Fitting a nanobody to a surface of acids and hydrophobic patches

A surface that mixes acidic side chains, exposed hydrophobic groups and the edge of a strand poses an awkward chemical problem. A binder has to cover the greasy parts while replacing the water it strips from the polar ones. Here that surface belongs to a muconolactone isomerase domain-containing protein from a Planctomycetota bacterium, and the binder is a nanobody. All structures and binding changes are computed predictions, not measurements.

Target sequence: MLFLLEVEVEHPPSGSMVKFLERVVQEWDAFQRLQDRGKILAGGKLSGRRGAAAILQVRGPEDADLLVASLPLFPHFTRISLTPLVDAEEARGNARRLLAVARRMQPDAPSESPSSQERG

Starting nanobody: QVQLVESGGGVVQPGRSLRLSCAASGSISSIALMGWYRQAPGKQRELVASIGVKGGITNYADSVKGRFTISRDNSKNTMYLQMNSLKPEDTAVYYCYAITRRVDDDGYISKTLYWGQGTQVTVSS

Predicted complex (target, then binder):
Amino acid sequence: MLFLLEVEVEHPPSGSMVKFLERVVQEWDAFQRLQDRGKILAGGKLSGRRGAAAILQVRGPEDADLLVASLPLFPHFTRISLTPLVDAEEARGNARRLLAVARRMQPDAPSESPSSQERG
Amino acid sequence: QVQLVESGGGVVQPGRSLRLSCAASGSISSIALMGWYRQAPGKQRELVASIGVKGGITNYADSVKGRFTISRDNSKNTMYLQMNSLKPEDTAVYYCYAITRRVDDDGYISKTLYWGQGTQVTVSS
């Protein structure tokens, strides 16, 4: 299943900037590994904001939650959004079916002729 | 709003066991995932274990696999962490967490992260 992941990260707490940046490096290392394994199809850091976005390829909603909870920066996330996606080919197929239904539901529509039975 | 209350921490000798509990209250029907993080002195908070509420899928940190077991009692809205063969390296404050699911006005599914106050586990002779 495809998910749009969006996260926001809190401002780093006071204390060791080095330790915080080590965690950020660990996060991007984890991101790269997930990308190499096909679990992240695309993504990156939000330009000008503290956060990231990614397209996840996982088995389902629970797998998406487990993946996010395993990320090194998870304790620092202030917002997590996971939006399930229908891929573009499936969305196109659904739109074609809806169009076909709408055409049959038209008032005064004639009986289907051979040329009108072409379906997308 | 979700509230999480941990219990079961304490001081034990190496090789002994403890069982942590995390009771959830409030808007508990929205909880999608629960788990444990821990923070040892001078270290960053790290994942211990997670469990999915609906499917019961679990995930464990490598350092605890085979020794710790996460479970959940749906009837009591309580999550447990059974910690066996405890080592001094397991000494930490253990935090229960939960992720809830919310659908906004545009249909986006948002997750909100909740933390408990933490319970101390100390493993020493």
């Amino acid at each position: 299943m495809l998910f749009l992941l969006e996260v926001e990260v809190e401002h780093p707490p006071s204390g060791s900037m080095v330790k915080f940046l080590e965690r950020v490096v660990q996060e991007w290392d984890a991101f790269q590994r997930l990308q190499d394994r096909g679990k992240i199809l695309a993504g990156g850091k939000l330009s000008g904001r503290r956060g990231a976005a990614a397209i996840l390829q996982v088995r389902g909603p629970e797998d998406a939650d487990l993946l996010v909870a395993s990320l090194p920066l998870f304790p620092h996330f202030t917002r997590i959004s996971l939006t399930p996606l229908v891929d573009a080919e499936e969305a196109r197929g659904n739109a074609r079916r809806l169009l076909a239904v709408a055409r049959r539901m038209q008032p005064d529509a004639p009986s289907e002729s051979p040329s009108s039975q072409e379906r997308g | 709003q979700v509230q999480l209350v941990e219990s079961g921490g304490g001081v034990v000798q190496p090789g002994r066991s403890l069982r942590l509990s995390c009771a959830a209250s409030g808007s508990i029907s929205s909880i999608a995932l629960m788990g444990w993080y821990r923070q040892a002195p001078g270290k960053q908070r790290e994942l211990v274990a997670s469990i999915g509420v609906k499917g019961g899928i679990t995930n464990y940190a490598d350092s605890v696999k085979g020794r710790f077991t996460i479970s959940r009692d749906n009837s009591k809205n309580t999550m447990y962490l059974q910690m066996n063969s405890l080592k001094p390296e397991d000494t930490a404050v253990y935090y229960c967490y939960a992720i809830t699911r919310r659908v906004d006005d545009d249909g986006y599914i948002s997750k909100t992260l909740y933390w408990g106050q933490g319970t101390q586990v100390t493993v020493s002779s």

Residues are numbered sequentially along each chain, without an antibody numbering scheme. At the start, the nanobody's CDR2 backbone hydrogen-bonds to target Glu62, its CDR3 pairs with the target strand at Ile80 and Leu82, and framework and CDR3 side chains gather around target Phe74. Each candidate is made from, and compared with, the best design so far, called the reference.

The first candidate is G55A/R101N. In CDR2, Gly55 hydrogen-bonds to target Glu62 through its backbone, while Arg101 in CDR3 has no lasting contact. Predicted binding goes up, and this becomes the reference. Ala55 keeps the same bond and Asn101 finds no steady partner, so the contacts do not explain the gain.

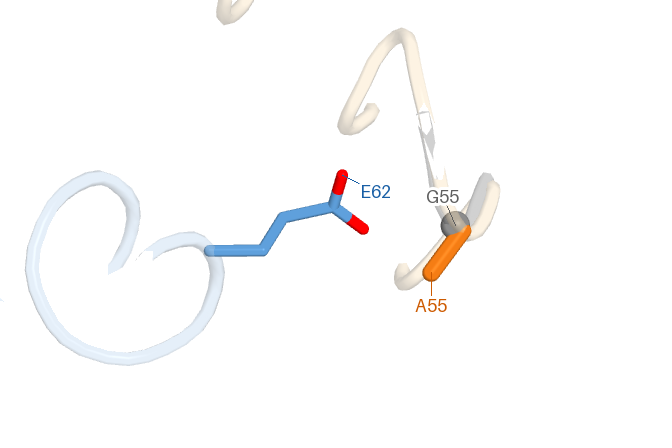
G55A beside target Glu62, with the old side chain in gray, the new one in orange and target residues in blue. Throughout, dashed lines are the polar contacts of just the one model drawn; the text counts only contacts that most of the models share.

Next comes L33V/N59R/G107N. Leu33 in CDR1 rests against target Asp65 and Leu66, Asn59 in CDR2 grazes target Leu66 and Ser70, and Gly107 in CDR3 has no steady contact. The computed result is near parity, so the reference stays. Val33 keeps both partners, Arg59 forms a salt bridge with target Asp63 and leans on Leu66, and Asn107 brushes target Pro84. The new ion pair may only repay the cost of shedding water, or the mutations may offset one another.

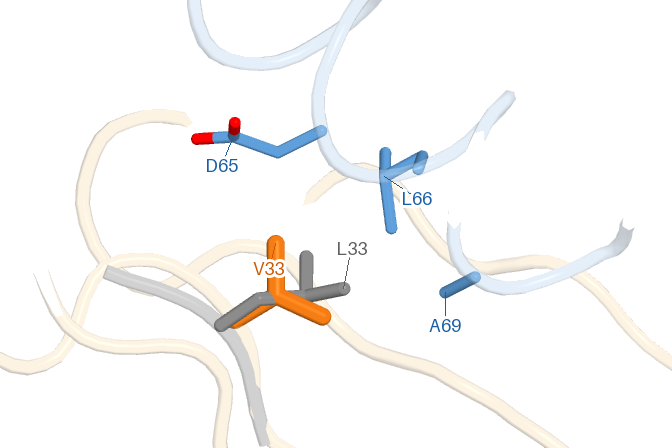
L33V with target Asp65, Leu66 and Ala69.

L33E/G56K/I99L changes Leu33 again, along with Gly56, whose backbone binds target Glu62, and CDR3's Ile99, which lies against target Phe74. The predicted effect is strongly detrimental. Glu33 gains a hydrogen bond to the backbone of target Leu66 but puts its negative charge near Asp65, and Leu99 trades target Phe74 for Asp65. Binder positions 56 and 57 both lose their bonds to Glu62. Charge repulsion and a disturbed CDR2 are plausible causes.

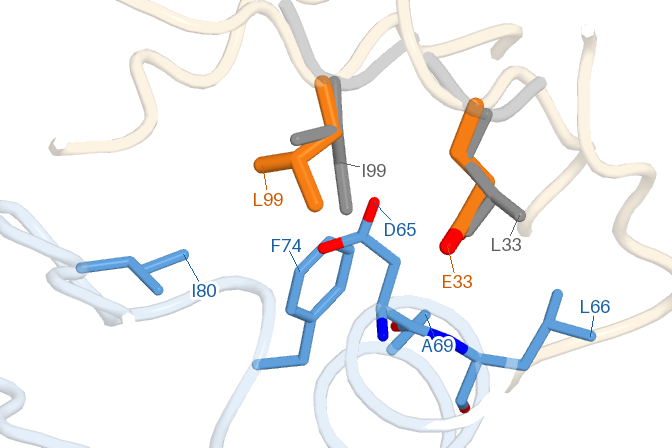
L33E and I99L with target Asp65, Leu66 and Phe74.

L33V/G52Q/I57T combines valine at position 33 with changes to Gly52, which just reaches target Glu62, and Ile57, which bonds to that glutamate and covers target Leu66. By the model's reckoning, this is a far weaker binder. No reliable bound arrangement emerges. Since Val33 was tolerated earlier, suspicion falls on the CDR2 mutations.

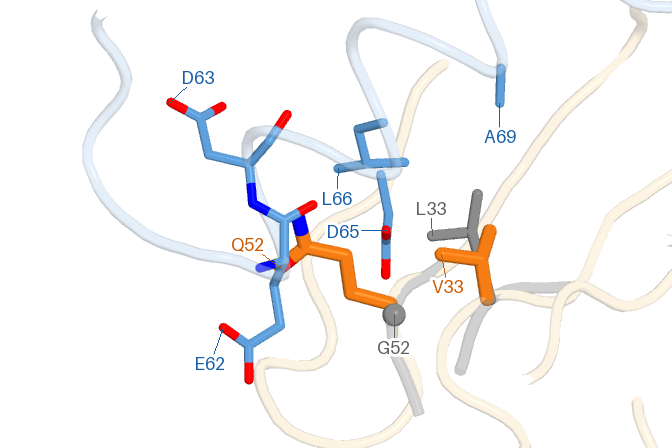
L33V and G52Q with target Glu62, Asp65 and Leu66.

K111G/L113V alters CDR3. Lys111 forms a salt bridge with target Asp65, lies across Ile80 and Leu82, and pairs with the Ile80 backbone, while the binder's Leu113 touches target Phe74. Modelled binding seems lower than for the reference. The backbone bond survives, Val113 still reaches Phe74, and binder Asn101 picks up a hydrogen bond to Asp65. That probably cannot replace lysine, which offers both a positive tip and a hydrocarbon stem, though the smaller valine may also contribute.

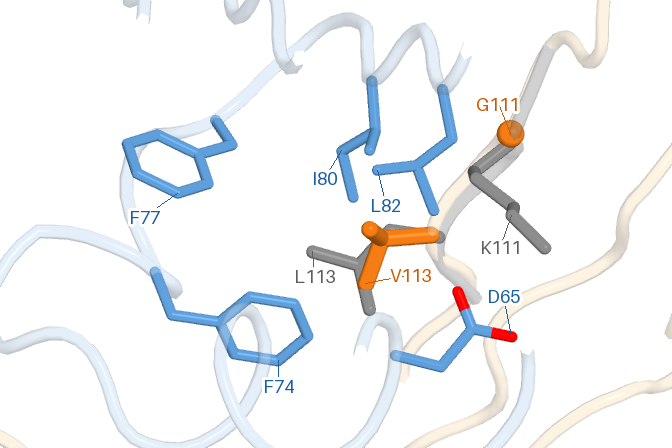
K111G and L113V with target Asp65, Phe74, Ile80 and Leu82.

G52L/Y108T replaces two residues with only glancing contacts, Gly52 near target Glu62 and Tyr108 near target Thr83. With these mutations, the target is expected to be held much more weakly. Leu52 presses against target Glu62 and Leu66, and Thr108 hydrogen-bonds to Thr83, but binder residues 54 to 56 lose their backbone bonds to Glu62. A side chain at position 52 seems to crowd the glutamate away from the loop.

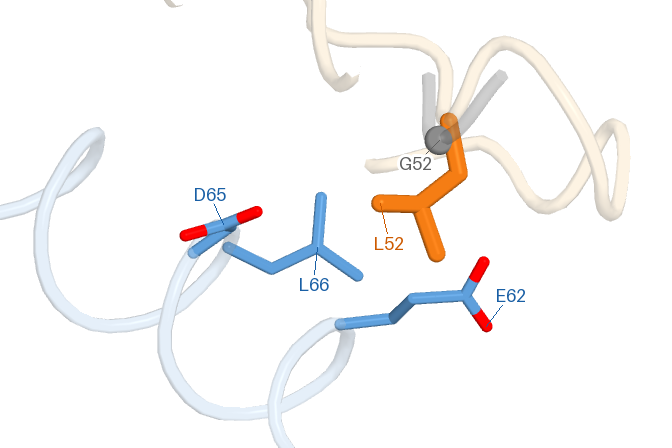
G52L with target Glu62, Asp65 and Leu66.

G52L/S110D pairs the same leucine with a change to Ser110, which skims target Ile80 and Ser81. Predicted binding drops sharply. The complex is too uncertain to read contacts from, but G52L is the common element in this loss and the previous one.

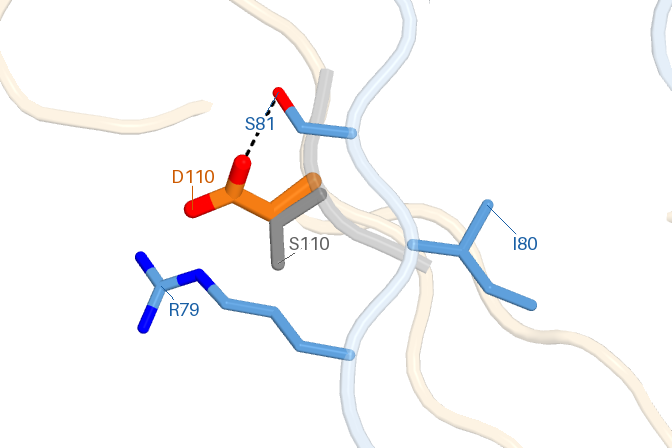
S110D with target Arg79, Ile80 and Ser81.

In A55R/N59Y/I109L, the outgoing Ala55 binds target Glu62, Asn59 lightly touches target Leu66 and Ser70, and Ile109 pairs backbone to backbone with target Leu82. The prediction is roughly a tie, leaving the reference unchanged. Arg55 keeps its bond and also rests on Glu62, Tyr59 only grazes Leu66, and the Leu109 backbone bonds to target Ser81 instead. These look like exchanges of similar value.

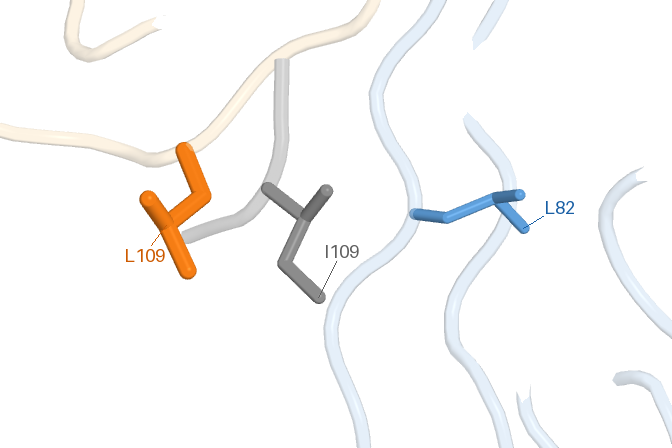
I109L with target Leu82.

V53L/I99V enlarges Val53, at the fringe of target Glu62, and shortens Ile99, against target Phe74. The computed effect is unfavorable. Leu53 gains a backbone bond to Glu62 and Val99 still meets Phe74, so the contacts offer no clear explanation. Valine may simply fill the space less well.

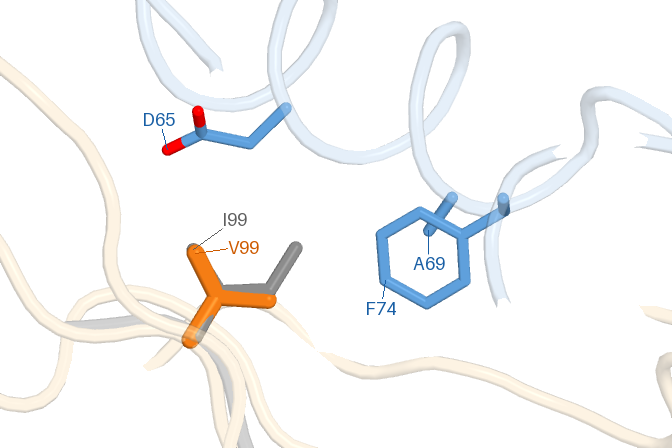
I99V with target Asp65, Ala69 and Phe74.

L33Y/S110A puts a ring where Leu33 meets target Asp65 and Leu66, and trims Ser110 beside the target strand. The model rates this a much weaker binder and cannot place it with confidence. Tyrosine may be too large to sit against the helix, although its effect cannot be separated from the alanine's.

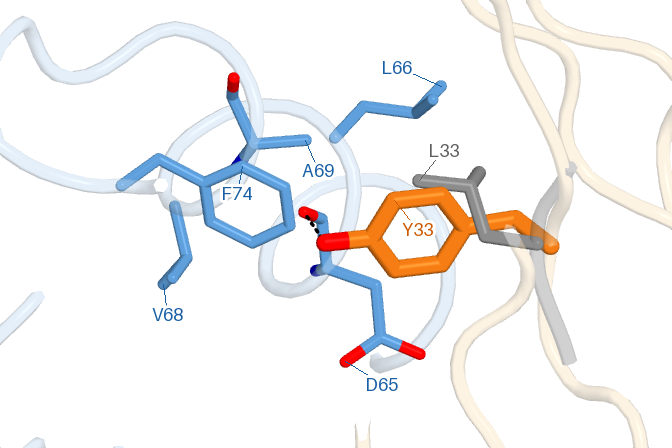
L33Y with target Asp65, Leu66 and Ala69.

L33W/G52I/I57V changes Leu33, Gly52 and Ile57, which together face target Glu62, Asp65 and Leu66. Predicted binding appears far below that of the reference. There is no dependable structure to inspect, but added bulk at binder positions 33 and 52 could keep the nanobody off this helix.

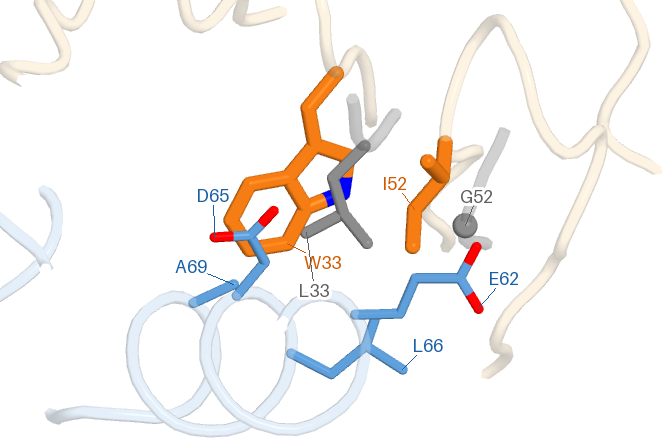
L33W and G52I with target Glu62, Asp65 and Leu66.

I109V/K111I changes the residues that pair with the backbone of target Leu82 and Ile80, including the lysine that reaches Asp65. The expected hold on the target is far weaker, and the model settles on no clear complex. Isoleucine cannot form the salt bridge, which fits the earlier loss with glycine there, though neither candidate changes Lys111 alone.

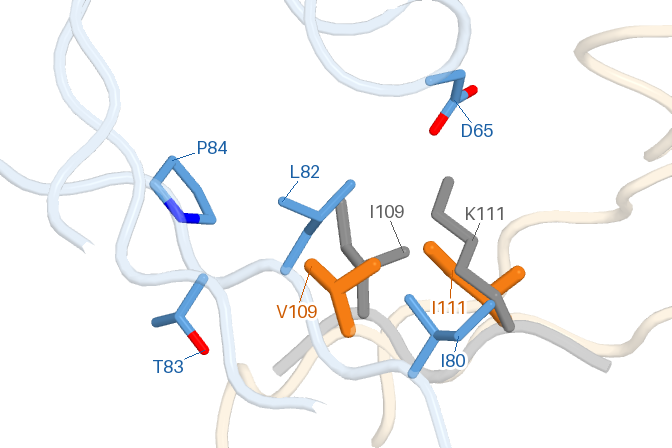
K111I and I109V with target Asp65, Ile80, Leu82 and Pro84.

A55R/I99L revisits Ala55, bonded to target Glu62, and Ile99, next to target Phe74. Predicted binding rises, and both mutations enter the reference. Arg55 retains the backbone bond, while Leu99 now spans target Asp65 and Phe74. Leucine's different branching may fit this gap better, and arginine may suit the acidic surroundings. Each appeared earlier in a candidate that brought no gain, so the accompanying mutations evidently matter.

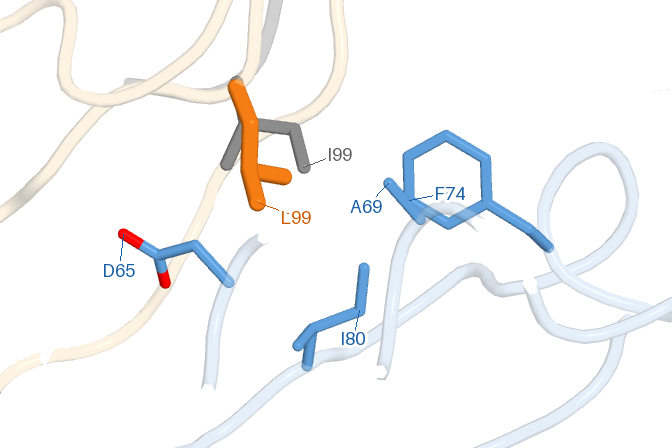
I99L with target Asp65, Ala69, Phe74 and Ile80.

I51E/I57P/N59T falls entirely within CDR2. Ile51 and Asn59 brush target Leu66, while Ile57 covers target Glu62 and Leu66 and bonds to the glutamate. The computed result is a large loss. Glu51 and Thr59 remain marginal contacts, and Pro57 keeps only Leu66. Proline has no backbone NH to donate, which likely explains the missing bond, and another acid near this surface may add to the cost.

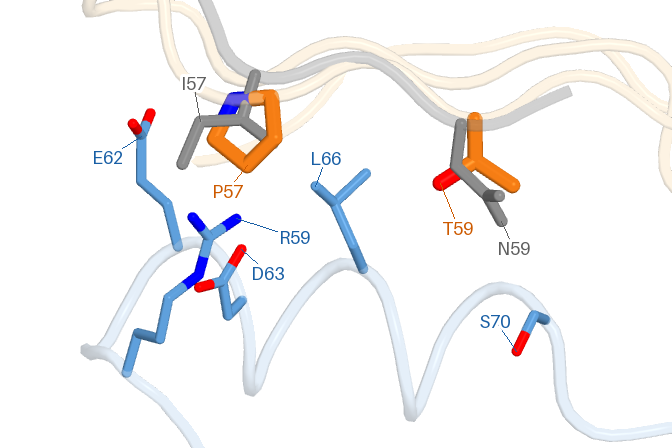
I57P and N59T with target Glu62, Leu66 and Ser70.

L33F/G52L/L99I enlarges Leu33 and Gly52 against the target helix and reverts Leu99, which touches target Asp65 and Phe74. The modelled effect is severely detrimental, with no trustworthy placement. This fits the earlier losses involving a ring at position 33 or a side chain at 52, and the reversion may contribute too.

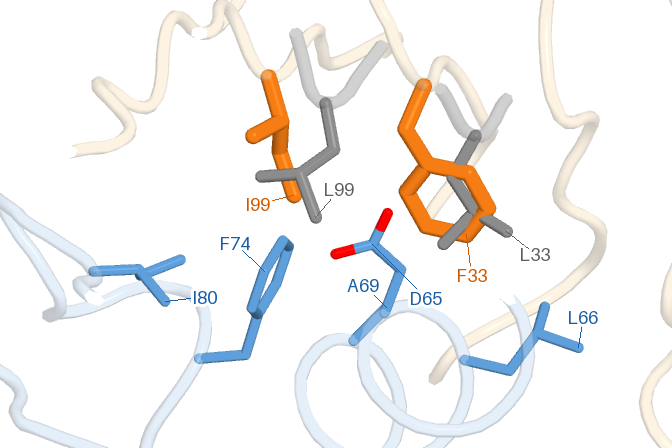
L33F and L99I with target Asp65, Leu66 and Phe74.

I57Y/D106G/L113I replaces Ile57, on target Glu62 and Leu66, the binder's Asp106, which has no steady partner, and Leu113, on target Phe74. The model judges this a stronger binder, and it becomes the reference. Tyr57 keeps the backbone bond and lies across target Arg59, Glu62 and Asp63, while Ile113 reaches target Ile80 as well as Phe74. Binder Val53 also gains a backbone bond to Glu62, and Arg55 settles against it. Broader packing may be responsible, perhaps helped by the removal of a negative charge.

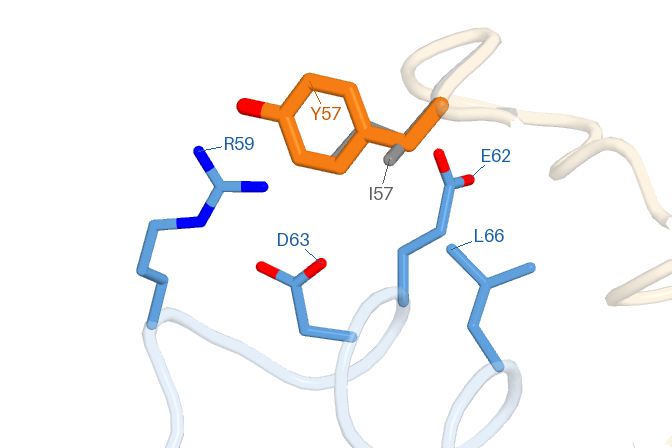
I57Y with target Arg59, Glu62, Asp63 and Leu66.

G52R/Y57E puts charges in place of Gly52, near target Glu62, and Tyr57, which covers target Arg59, Glu62 and Asp63. The target is predicted to be held far more loosely. Arg52 contacts Glu62 and binder Arg55 forms a salt bridge with it, but residues 53 to 55 lose their backbone bonds and Glu57 has no lasting contact. An ion pair seems a poor substitute for the loop's backbone grip, and the target's acids may repel Glu57.

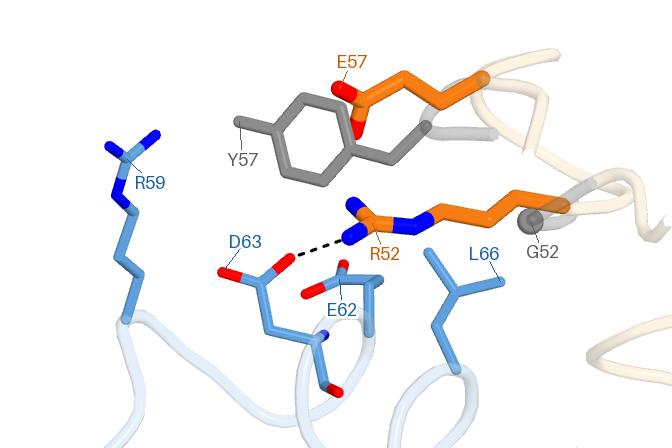
Y57E and G52R with target Arg59, Glu62 and Asp63.

The best design overall therefore carries G55R/I57Y/I99L/R101N/D106G/L113I. It is predicted to bind far better than the starting nanobody, with a confidently modelled interface.

Final nanobody: QVQLVESGGGVVQPGRSLRLSCAASGSISSIALMGWYRQAPGKQRELVASIGVKRGYTNYADSVKGRFTISRDNSKNTMYLQMNSLKPEDTAVYYCYALTNRVDDGGYISKTIYWGQGTQVTVSS

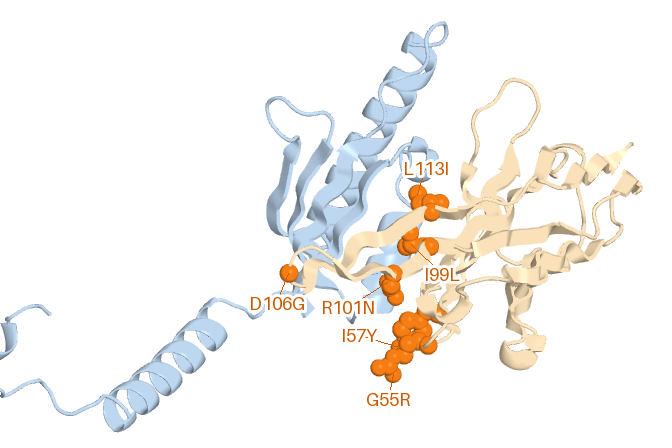
The final complex, with the target in pale blue, the binder in pale orange and side chains that differ from the start as orange spheres.

The predictions favor a binder that cradles target Glu62 with the backbone of residues 53 to 57. That argues for glycine at 52, since every candidate replacing it fares far worse, though always alongside other mutations. Position 55 accepts alanine or arginine, and the best design has tyrosine at 57. Against target Asp65 and Leu66, position 33 suits a modest aliphatic side chain such as leucine or valine.

Around target Phe74 and Pro75, the favored design keeps its aromatic Tyr37, Tyr97 and Trp115, joined by Leu99 and Ile113. Its residues 109 and 111 pair with the target strand, with lysine at 111 supplying both packing and a countercharge for target Asp65. The predictions discourage losing that lysine, placing rings at 33 or proline at 57, and bringing acids close to the target's acidic helix. They also suggest, less firmly, avoiding the smaller valine at 99 and 113.